# Reading a minibinder interface through its replacements

The target was a HEPN domain-containing protein from a Candidatus Woesearchaeota archaeon, or possibly one domain of it: MEKFQEYRQAARDKLKIADHMLTMTYPLVKDSKILLTVVENLFLALTNSMASVLYYERTFKRIPPFQNTFESKLNMFRARVVPKYKIKKEYVSLLVEIKDIIIMHKKSPVEFTRKDVFVIASDSYNLKKISESQIKEYISTAKQFIAEMEEIVSKDERIFK

The starting design was a 78-residue minibinder: SRREHLRRYIAQLRQIIREYQIELEQARRRLKELEENDDDDDGDDDDEAEKRDLRAFQKMATGSVPRIRRAIAELERQ

Here is the predicted structure of the unmutated complex.
Amino acid sequence: MEKFQEYRQAARDKLKIADHMLTMTYPLVKDSKILLTVVENLFLALTNSMASVLYYERTFKRIPPFQNTFESKLNMFRARVVPKYKIKKEYVSLLVEIKDIIIMHKKSPVEFTRKDVFVIASDSYNLKKISESQIKEYISTAKQFIAEMEEIVSKDERIFK
Amino acid sequence: SRREHLRRYIAQLRQIIREYQIELEQARRRLKELEENDDDDDGDDDDEAEKRDLRAFQKMATGSVPRIRRAIAELERQ
Repeated sequence: MEKFQEYRQAARDKLKIADHMLTMTYPLVKDSKILLTVVENLFLALTNSMASVLYYERTFKRIPPFQNTFESKLNMFRARVVPKYKIKKEYVSLLVEIKDIIIMHKKSPVEFTRKDVFVIASDSYNLKKISESQIKEYISTAKQFIAEMEEIVSKDERIFK
Repeated sequence: SRREHLRRYIAQLRQIIREYQIELEQARRRLKELEENDDDDDGDDDDEAEKRDLRAFQKMATGSVPRIRRAIAELERQ
């Protein structure tokens, strides 16, 4: 299997776990670790989907090599993929926002659940409040993003090989 | 591949249980420390707040673990 196909499949798997964990597991458990795990799976879904397009473009040498870090991939995605395929800025914003949530959690020891909200305090005393309904919106947007990325790699793969 | 998907999902839920079990043991040890120091010293509102937070965590996590186990069992029947 080609590298871009592996990333595409990983994105589907992570999105499926995130969606099912939020809709089927979280209602049974109702604690913040489940919501955090949903967000972590969602981040992996988004980043693997982005990587699938980047490695697809690398296969045809349409973009230069890049490092296997989030920042290097995001920079290449913004520079080459977003303009070429007219990717909505809201998808890029989602990737950054989800990354920020994960970073803030790792830096903050305080988290709690109240009325389907968990709160991450930051050192700059900015509070980030993440509700179950916001995570549902993140998943909805991620589904759209991943579908659009799959369209990119499927269409070009068939026609020009 | 569906079996591999469910295995990964279940593995994540099992990891959450392991984290709670470690954190519950840490909370038990810390509460024991704080309760032993009560005999020597008095009236630190920070200590009482910490005890309250640790007990609230214990209650939450002890309830969550069996619910996560039931969620795993549900997935294993699929």

The site was a mostly helical stretch of the target between D13 and N41. The binder's first helix lay across the target's I17, H20, M21 and T25, and also reached its K33, T37 and N41. The second helix met the target's L28 and V29, and both helices converged on D31, an aspartate in a target loop.

All the structures and binding effects described here were computed, and none was measured. Each mutant carried one replacement in the working design, meaning the best binder up to that point.

## 1. Y to N at position 20

The binder's Y20, on the first helix, hydrogen-bonded to the target's D31 and rested against D31 and K33. Applied to the working design, asparagine was predicted to disfavor binding heavily. No reliable bound arrangement emerged, perhaps because so short a side chain could not span the gap the ring had filled. Tyrosine stayed.

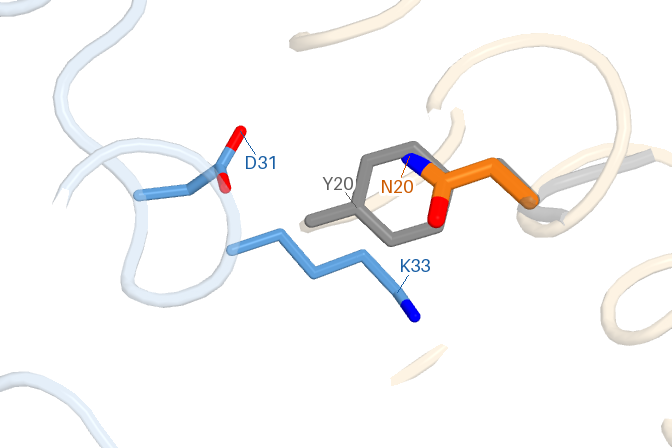
Y to N at position 20, laid onto the earlier design's pose, with the old side chain in gray, the new one in orange and the target's D31 and K33 in blue. The close-ups each come from a single predicted structure, whose polar contacts are dashed; the discussion ignores those that don't recur across predictions.

## 2. H to M at position 5

Early in the first helix, H5 lay against the target's K16 and I17. Judged against the working design, the methionine mutant's predicted hold was firmer, and the replacement was carried forward.

M5 kept both contacts and added the target's D13, suggesting that a flexible, nonpolar chain fitted the hydrocarbon parts of these residues better. The binder's Y9 also gained a hydrogen bond to the target's H20 side chain, while binder R8 lost its salt bridge to D13 and binder L13 lost contact with target M21.

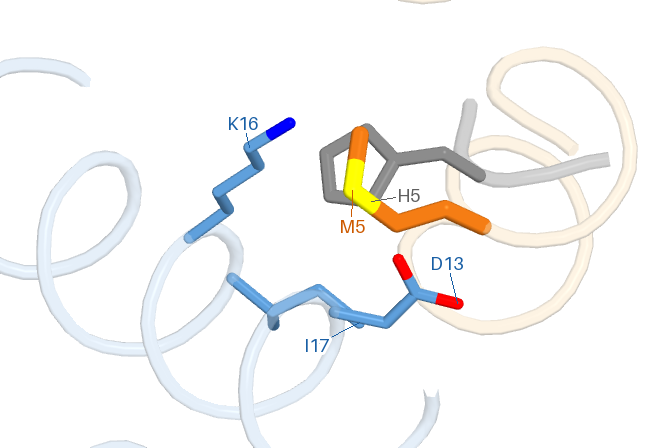
H to M at position 5, with the target's D13, K16 and I17.

## 3. Y to F at position 20

Phenylalanine removed only the hydroxyl from Y20, the binder's ring beside the target's D31 and K33. Of the two designs, the working design was the better predicted binder. F20 still touched both residues but made no hydrogen bond to D31. Since asparagine had cost more, both ring and hydroxyl probably contributed.

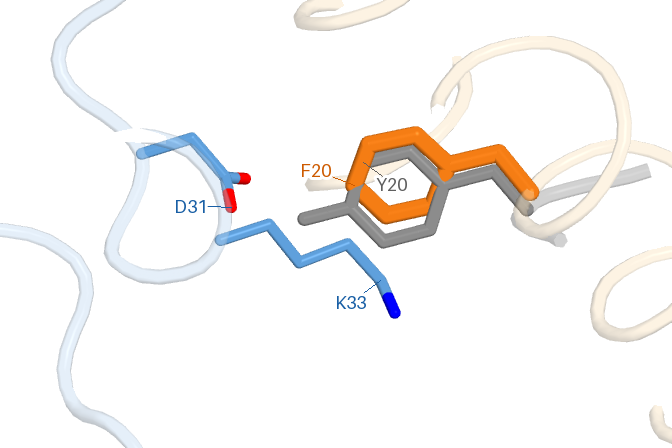
Y to F at position 20, with the target's D31 and K33.

## 4. L to A at position 13

L13, on the first helix, leaned on the target's T25. With alanine, computed binding came out far weaker than for the working design. The mutant could not be placed on the target with confidence. Trimming leucine to a methyl group may have left a hollow in the interface.

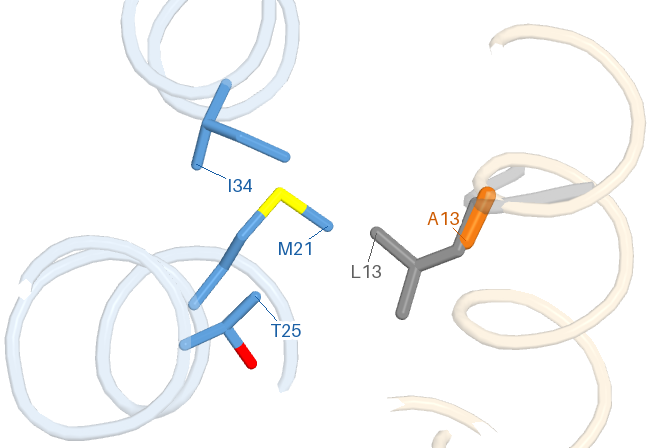
L to A at position 13, overlaid on the earlier pose, with the target's M21, T25 and I34.

## 5. Y to W at position 9

Y9, on the first helix, nestled among the target's I17, H20 and M21, hydrogen-bonding to H20, T25 and the M21 backbone. Tryptophan strongly disfavored predicted binding relative to the working design. No convincing complex was found, possibly because the larger ring could neither fit nor reproduce tyrosine's hydrogen bonds.

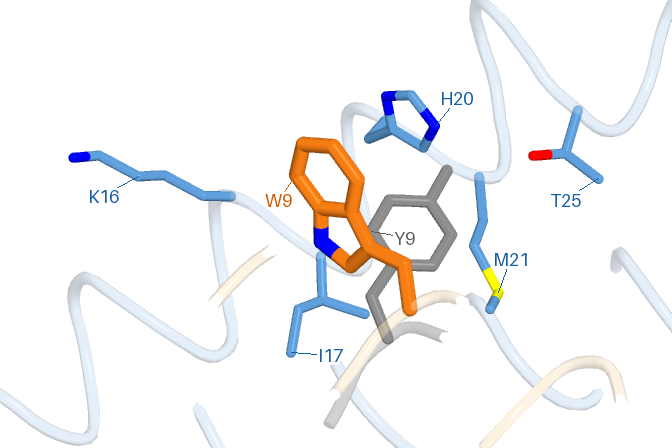
Y to W at position 9, with the target's K16, I17, H20, M21 and T25.

## 6. Q to Y at position 12

The first helix's Q12 touched the target's T37 and hydrogen-bonded to its N41. Next to the working design, the tyrosine mutant had a much looser predicted hold. Its placement was uncertain, but a rigid ring may have been too bulky for a spot that suited a slender amide.

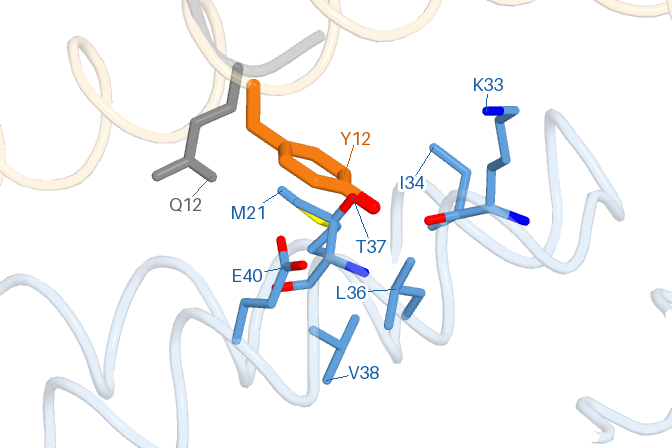
Y replacing Q at position 12, overlaid on the earlier pose, with target residues including K33, I34, T37 and E40.

## 7. I to Q at position 68

On the second helix, I68 sat against the target's V29. Between the working design and the glutamine mutant, the prediction favored the working design by a wide margin. Q68 still touched V29, so the contacts alone did not explain the drop. A polar amide was plausibly a poor partner for valine's methyl groups.

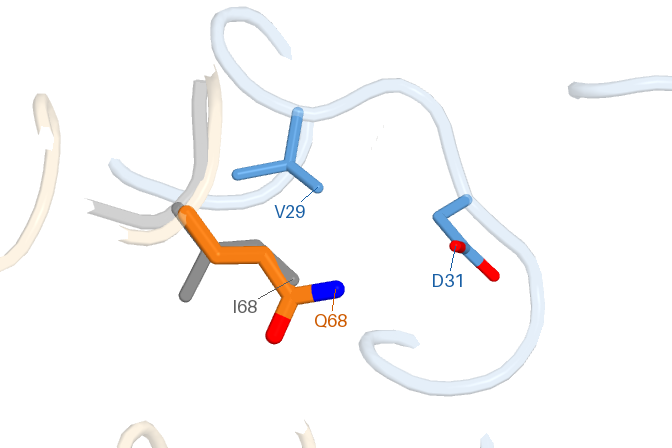
I to Q at position 68, with the target's V29 and D31.

## 8. S to A at position 64

S64, on the second helix, hydrogen-bonded to the target's D31. With alanine, modelled binding came out weaker than for the working design.

A64 touched the target's V29 instead, and the missing hydroxyl was a likely part of the cost. Other contacts shifted too: the binder's R67 left V29 for the target's L28, and binder L13 came away from target T25.

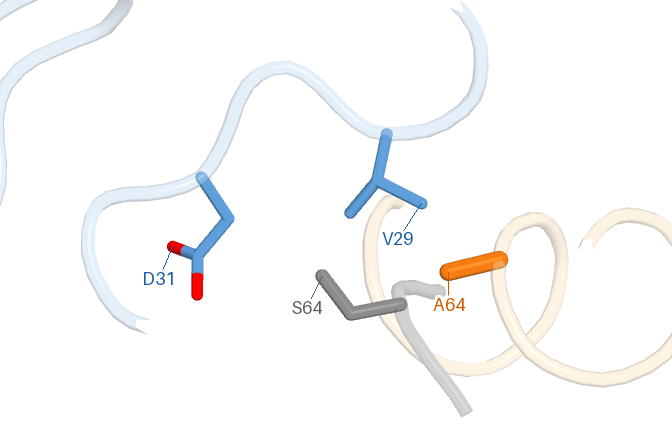
S to A at position 64, with the target's V29 and D31.

## 9. E to W at position 19

E19, on the first helix, formed a salt bridge with the target's K33. Applied to the working design, tryptophan was roughly neutral for predicted binding and was not kept. W19 lay against K33, which also lost its salt bridge to the binder's E23. Ring contact may have offset the missing charge pairs, or those pairs may have been worth little.

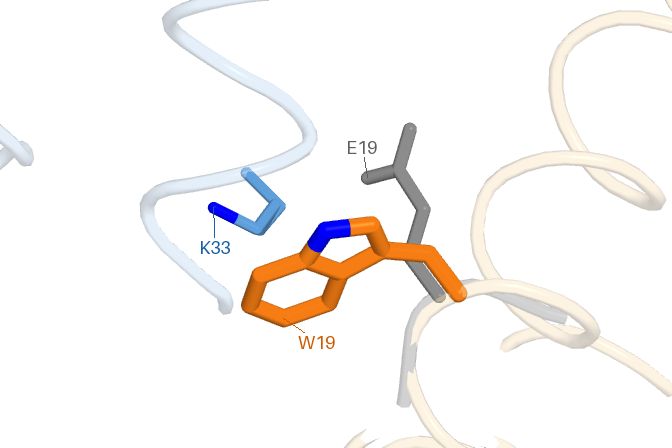
E to W at position 19, with the target's K33.

## 10. Y to S at position 9

Serine took away the Y9 ring, which touched the target's I17, H20 and M21 and held a hydroxyl out to T25. Judged against the working design, this mutant's computed hold was far looser.

S9 kept only a hydrogen bond to H20 and was presumably too short to reach M21 and T25. The binder's M5 and R8 found new contacts, while its R67 lost some contact with the target's V29.

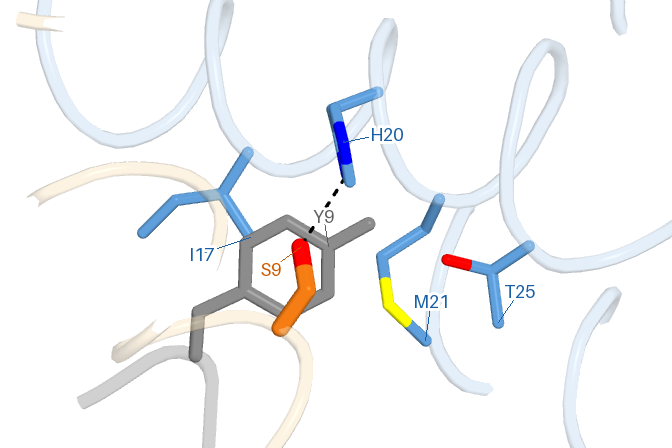
Y to S at position 9, with the target's I17, H20, M21 and T25.

## 11. L to F at position 75

Near the end of the second helix, L75 only grazed the target's H20. Of the working design and the phenylalanine mutant, the working design was by far the better predicted binder. F75 pressed against H20, and the binder's Y9 lost its hydrogen bond to the target's M21 backbone. The added ring may have crowded that neighboring cluster.

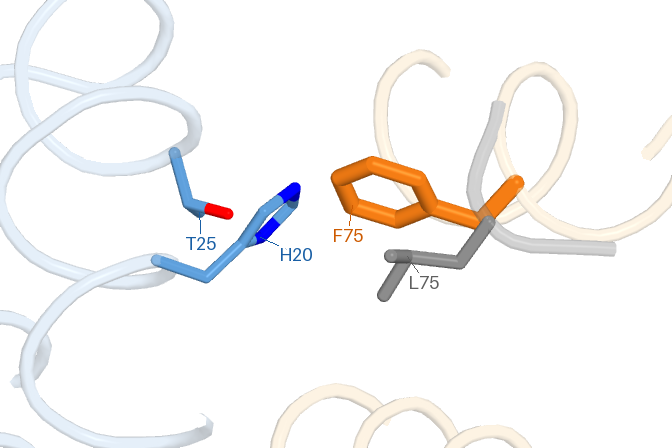
L to F at position 75, with the target's H20 and T25.

## 12. R to V at position 67

R67, on the second helix, lay along the target's V29 and hydrogen-bonded to its backbone. With valine, predicted binding fell far below that of the working design. No dependable pose remained. Valine probably lacked the reach, and its branching close to the backbone may also have unsettled the helix.

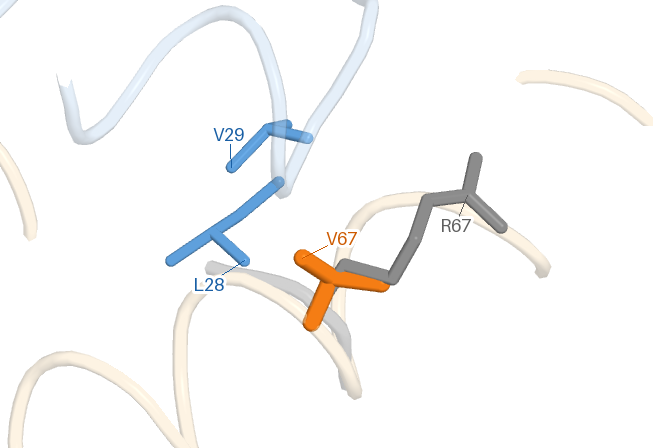
R to V at position 67, overlaid on the earlier pose, with the target's L28 and V29.

## 13. R to K at position 67

The same arginine, with its contact and backbone hydrogen bond to the target's V29, next became lysine. This replacement was predicted to be about binding-neutral, and the working design kept arginine. K67 touched V29 without the hydrogen bond, suggesting that length, positive charge or both mattered more than that bond.

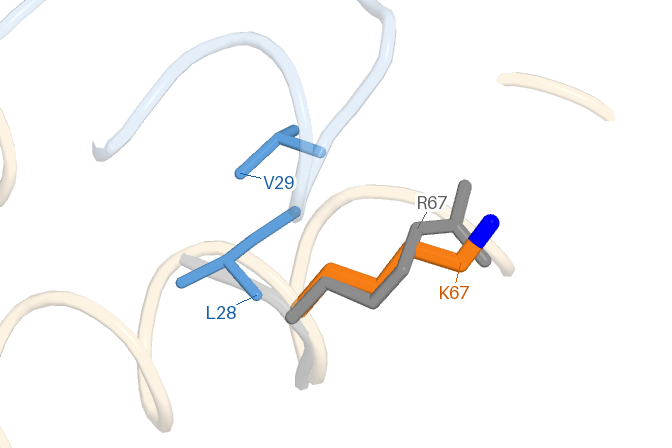
R to K at position 67, with the target's L28 and V29.

## 14. Y to R at position 9

Arginine replaced the Y9 that linked the target's I17, H20, M21 and T25. The mutant's expected hold was much looser than the working design's.

R9 still touched I17, H20 and M21 and hydrogen-bonded to H20, but lost the bonds to T25 and the M21 backbone. Those losses, or the cost of partly burying a positive charge, may have outweighed new contacts made by the binder's R8 and L13.

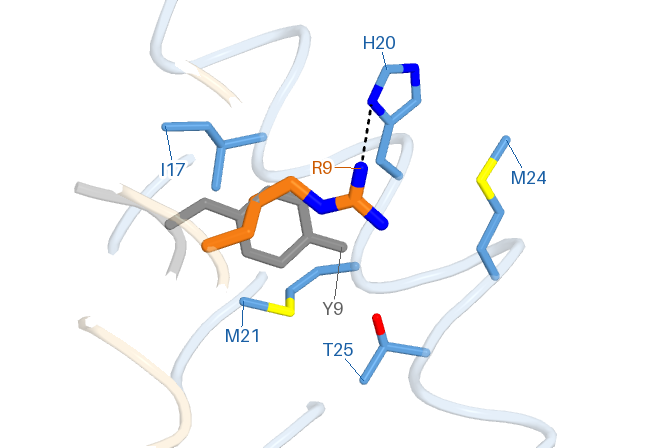
Y to R at position 9, with the target's I17, H20, M21, M24 and T25.

## 15. M to H at position 60

M60, on the second helix, merely brushed the target's D31. Of the working design and the histidine mutant, the better predicted binder was the mutant, which became the new working design.

H60 hydrogen-bonded to D31, joining the binder's Y20 and S64. A carboxylate can accept several hydrogen bonds, so another donor probably suited it better than a nonpolar neighbor.

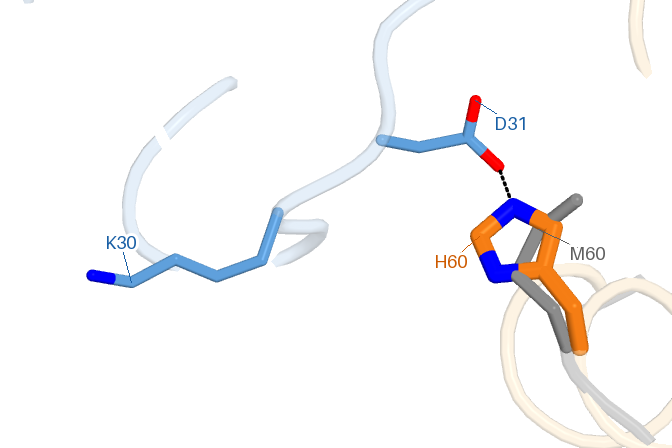
M to H at position 60, with the target's K30 and D31.

## 16. Y to E at position 9

In the working design, now carrying M5 and H60, Y9 still engaged the target's I17, H20, M21 and T25. With glutamate, computed binding came out about equal, and tyrosine stayed.

E9 touched M21 and hydrogen-bonded to both H20 and T25. Nearby, the binder's R8 met I17, and its M5 traded the target's D13 for H20. Serine and arginine had both missed T25, so bridging H20 and T25 may have mattered more than having a ring.

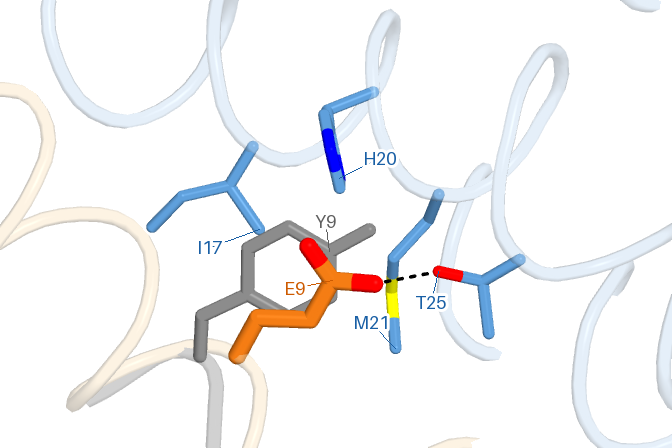
Y to E at position 9, with the target's I17, H20, M21 and T25.

## 17. S to N at position 64

The binder's S64 now shared the target's D31 with binder Y20 and H60. Applied to the working design, asparagine disfavored predicted binding.

N64 touched D31 and hydrogen-bonded to it, but H60 lost its own bond there, and binder R67 lost its bond to the target's V29 backbone. The larger side chain seemed to displace its neighbors, and a new contact between binder I16 and target I34 apparently did not compensate.

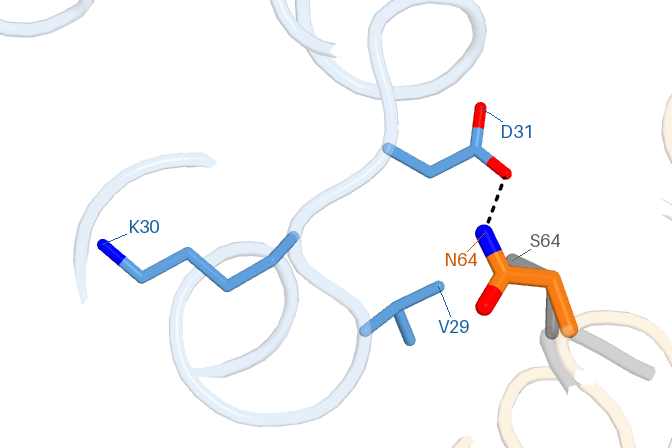
S to N at position 64, with the target's V29, K30 and D31.

## 18. A to G at position 71

A71, on the second helix, made glancing contact with the target's T25, L28 and V29. Against the working design, the glycine mutant's modelled hold was far looser. G71 had no lasting contact with the target. Glycine's flexibility may have weakened the helix, and the lost methyl group may have left a small gap.

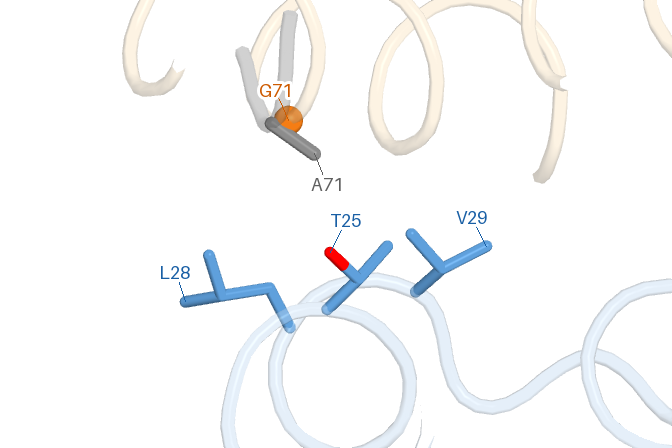
A to G at position 71, with the target's T25, L28 and V29.

## 19. D to M at position 53

D53, on the second helix, had no consistent partner on the target. Of the working design and the methionine mutant, neither was the better predicted binder, so aspartate stayed. M53 found no partner either, as might be expected outside the interface.

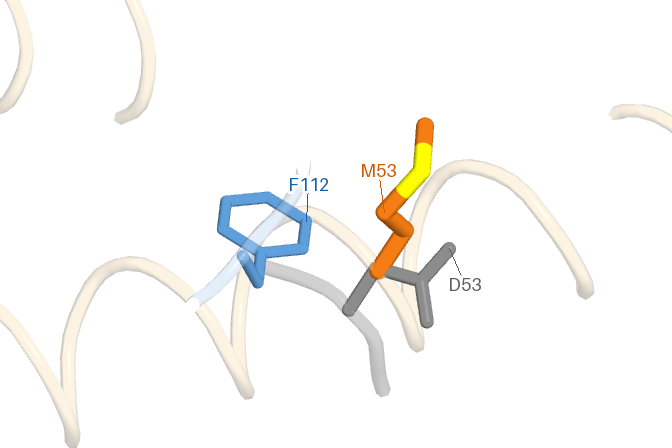
D to M at position 53, with the target's F112.

## The final design and what the target wants

The best design combined H to M at position 5 with M to H at position 60. Its interface was confidently modelled, and it was predicted to bind far better than the starting design.

Final sequence: SRREMLRRYIAQLRQIIREYQIELEQARRRLKELEENDDDDDGDDDDEAEKRDLRAFQKHATGSVPRIRRAIAELERQ

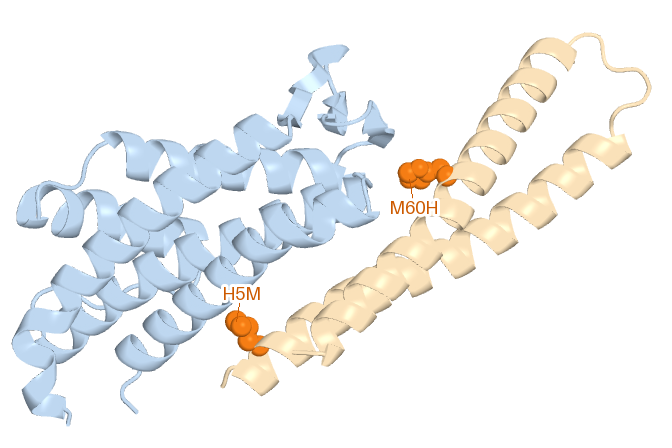
The final complex, with the target in pale blue, the binder in pale orange and the changed side chains, M5 and H60, as orange spheres.

The predictions favored surrounding the target's D31 with well-fitted hydrogen-bond donors: tyrosine at binder position 20, histidine at 60 and a compact serine at 64. At position 9 they favored a side chain that bonded to both H20 and T25 of the target, as tyrosine and glutamate did.

Around those polar contacts, they preferred methionine at 5 against the target's D13, K16 and I17, leucine at 13 against its T25, and glutamine at 12 by its T37 and N41. The target's V29 was best served by nonpolar isoleucine at 68 and a long, positive side chain at 67. Positions 19 and 53 each tolerated the one replacement tried.

The predictions argued against bulkier rings at 9, 12 and 75, serine or arginine at 9, and amides at 64 and 68. They also penalized the shorter side chains tried at 13, 20, 67 and 71. Light contact was no guarantee that a position was free to change, as positions 71 and 75 showed.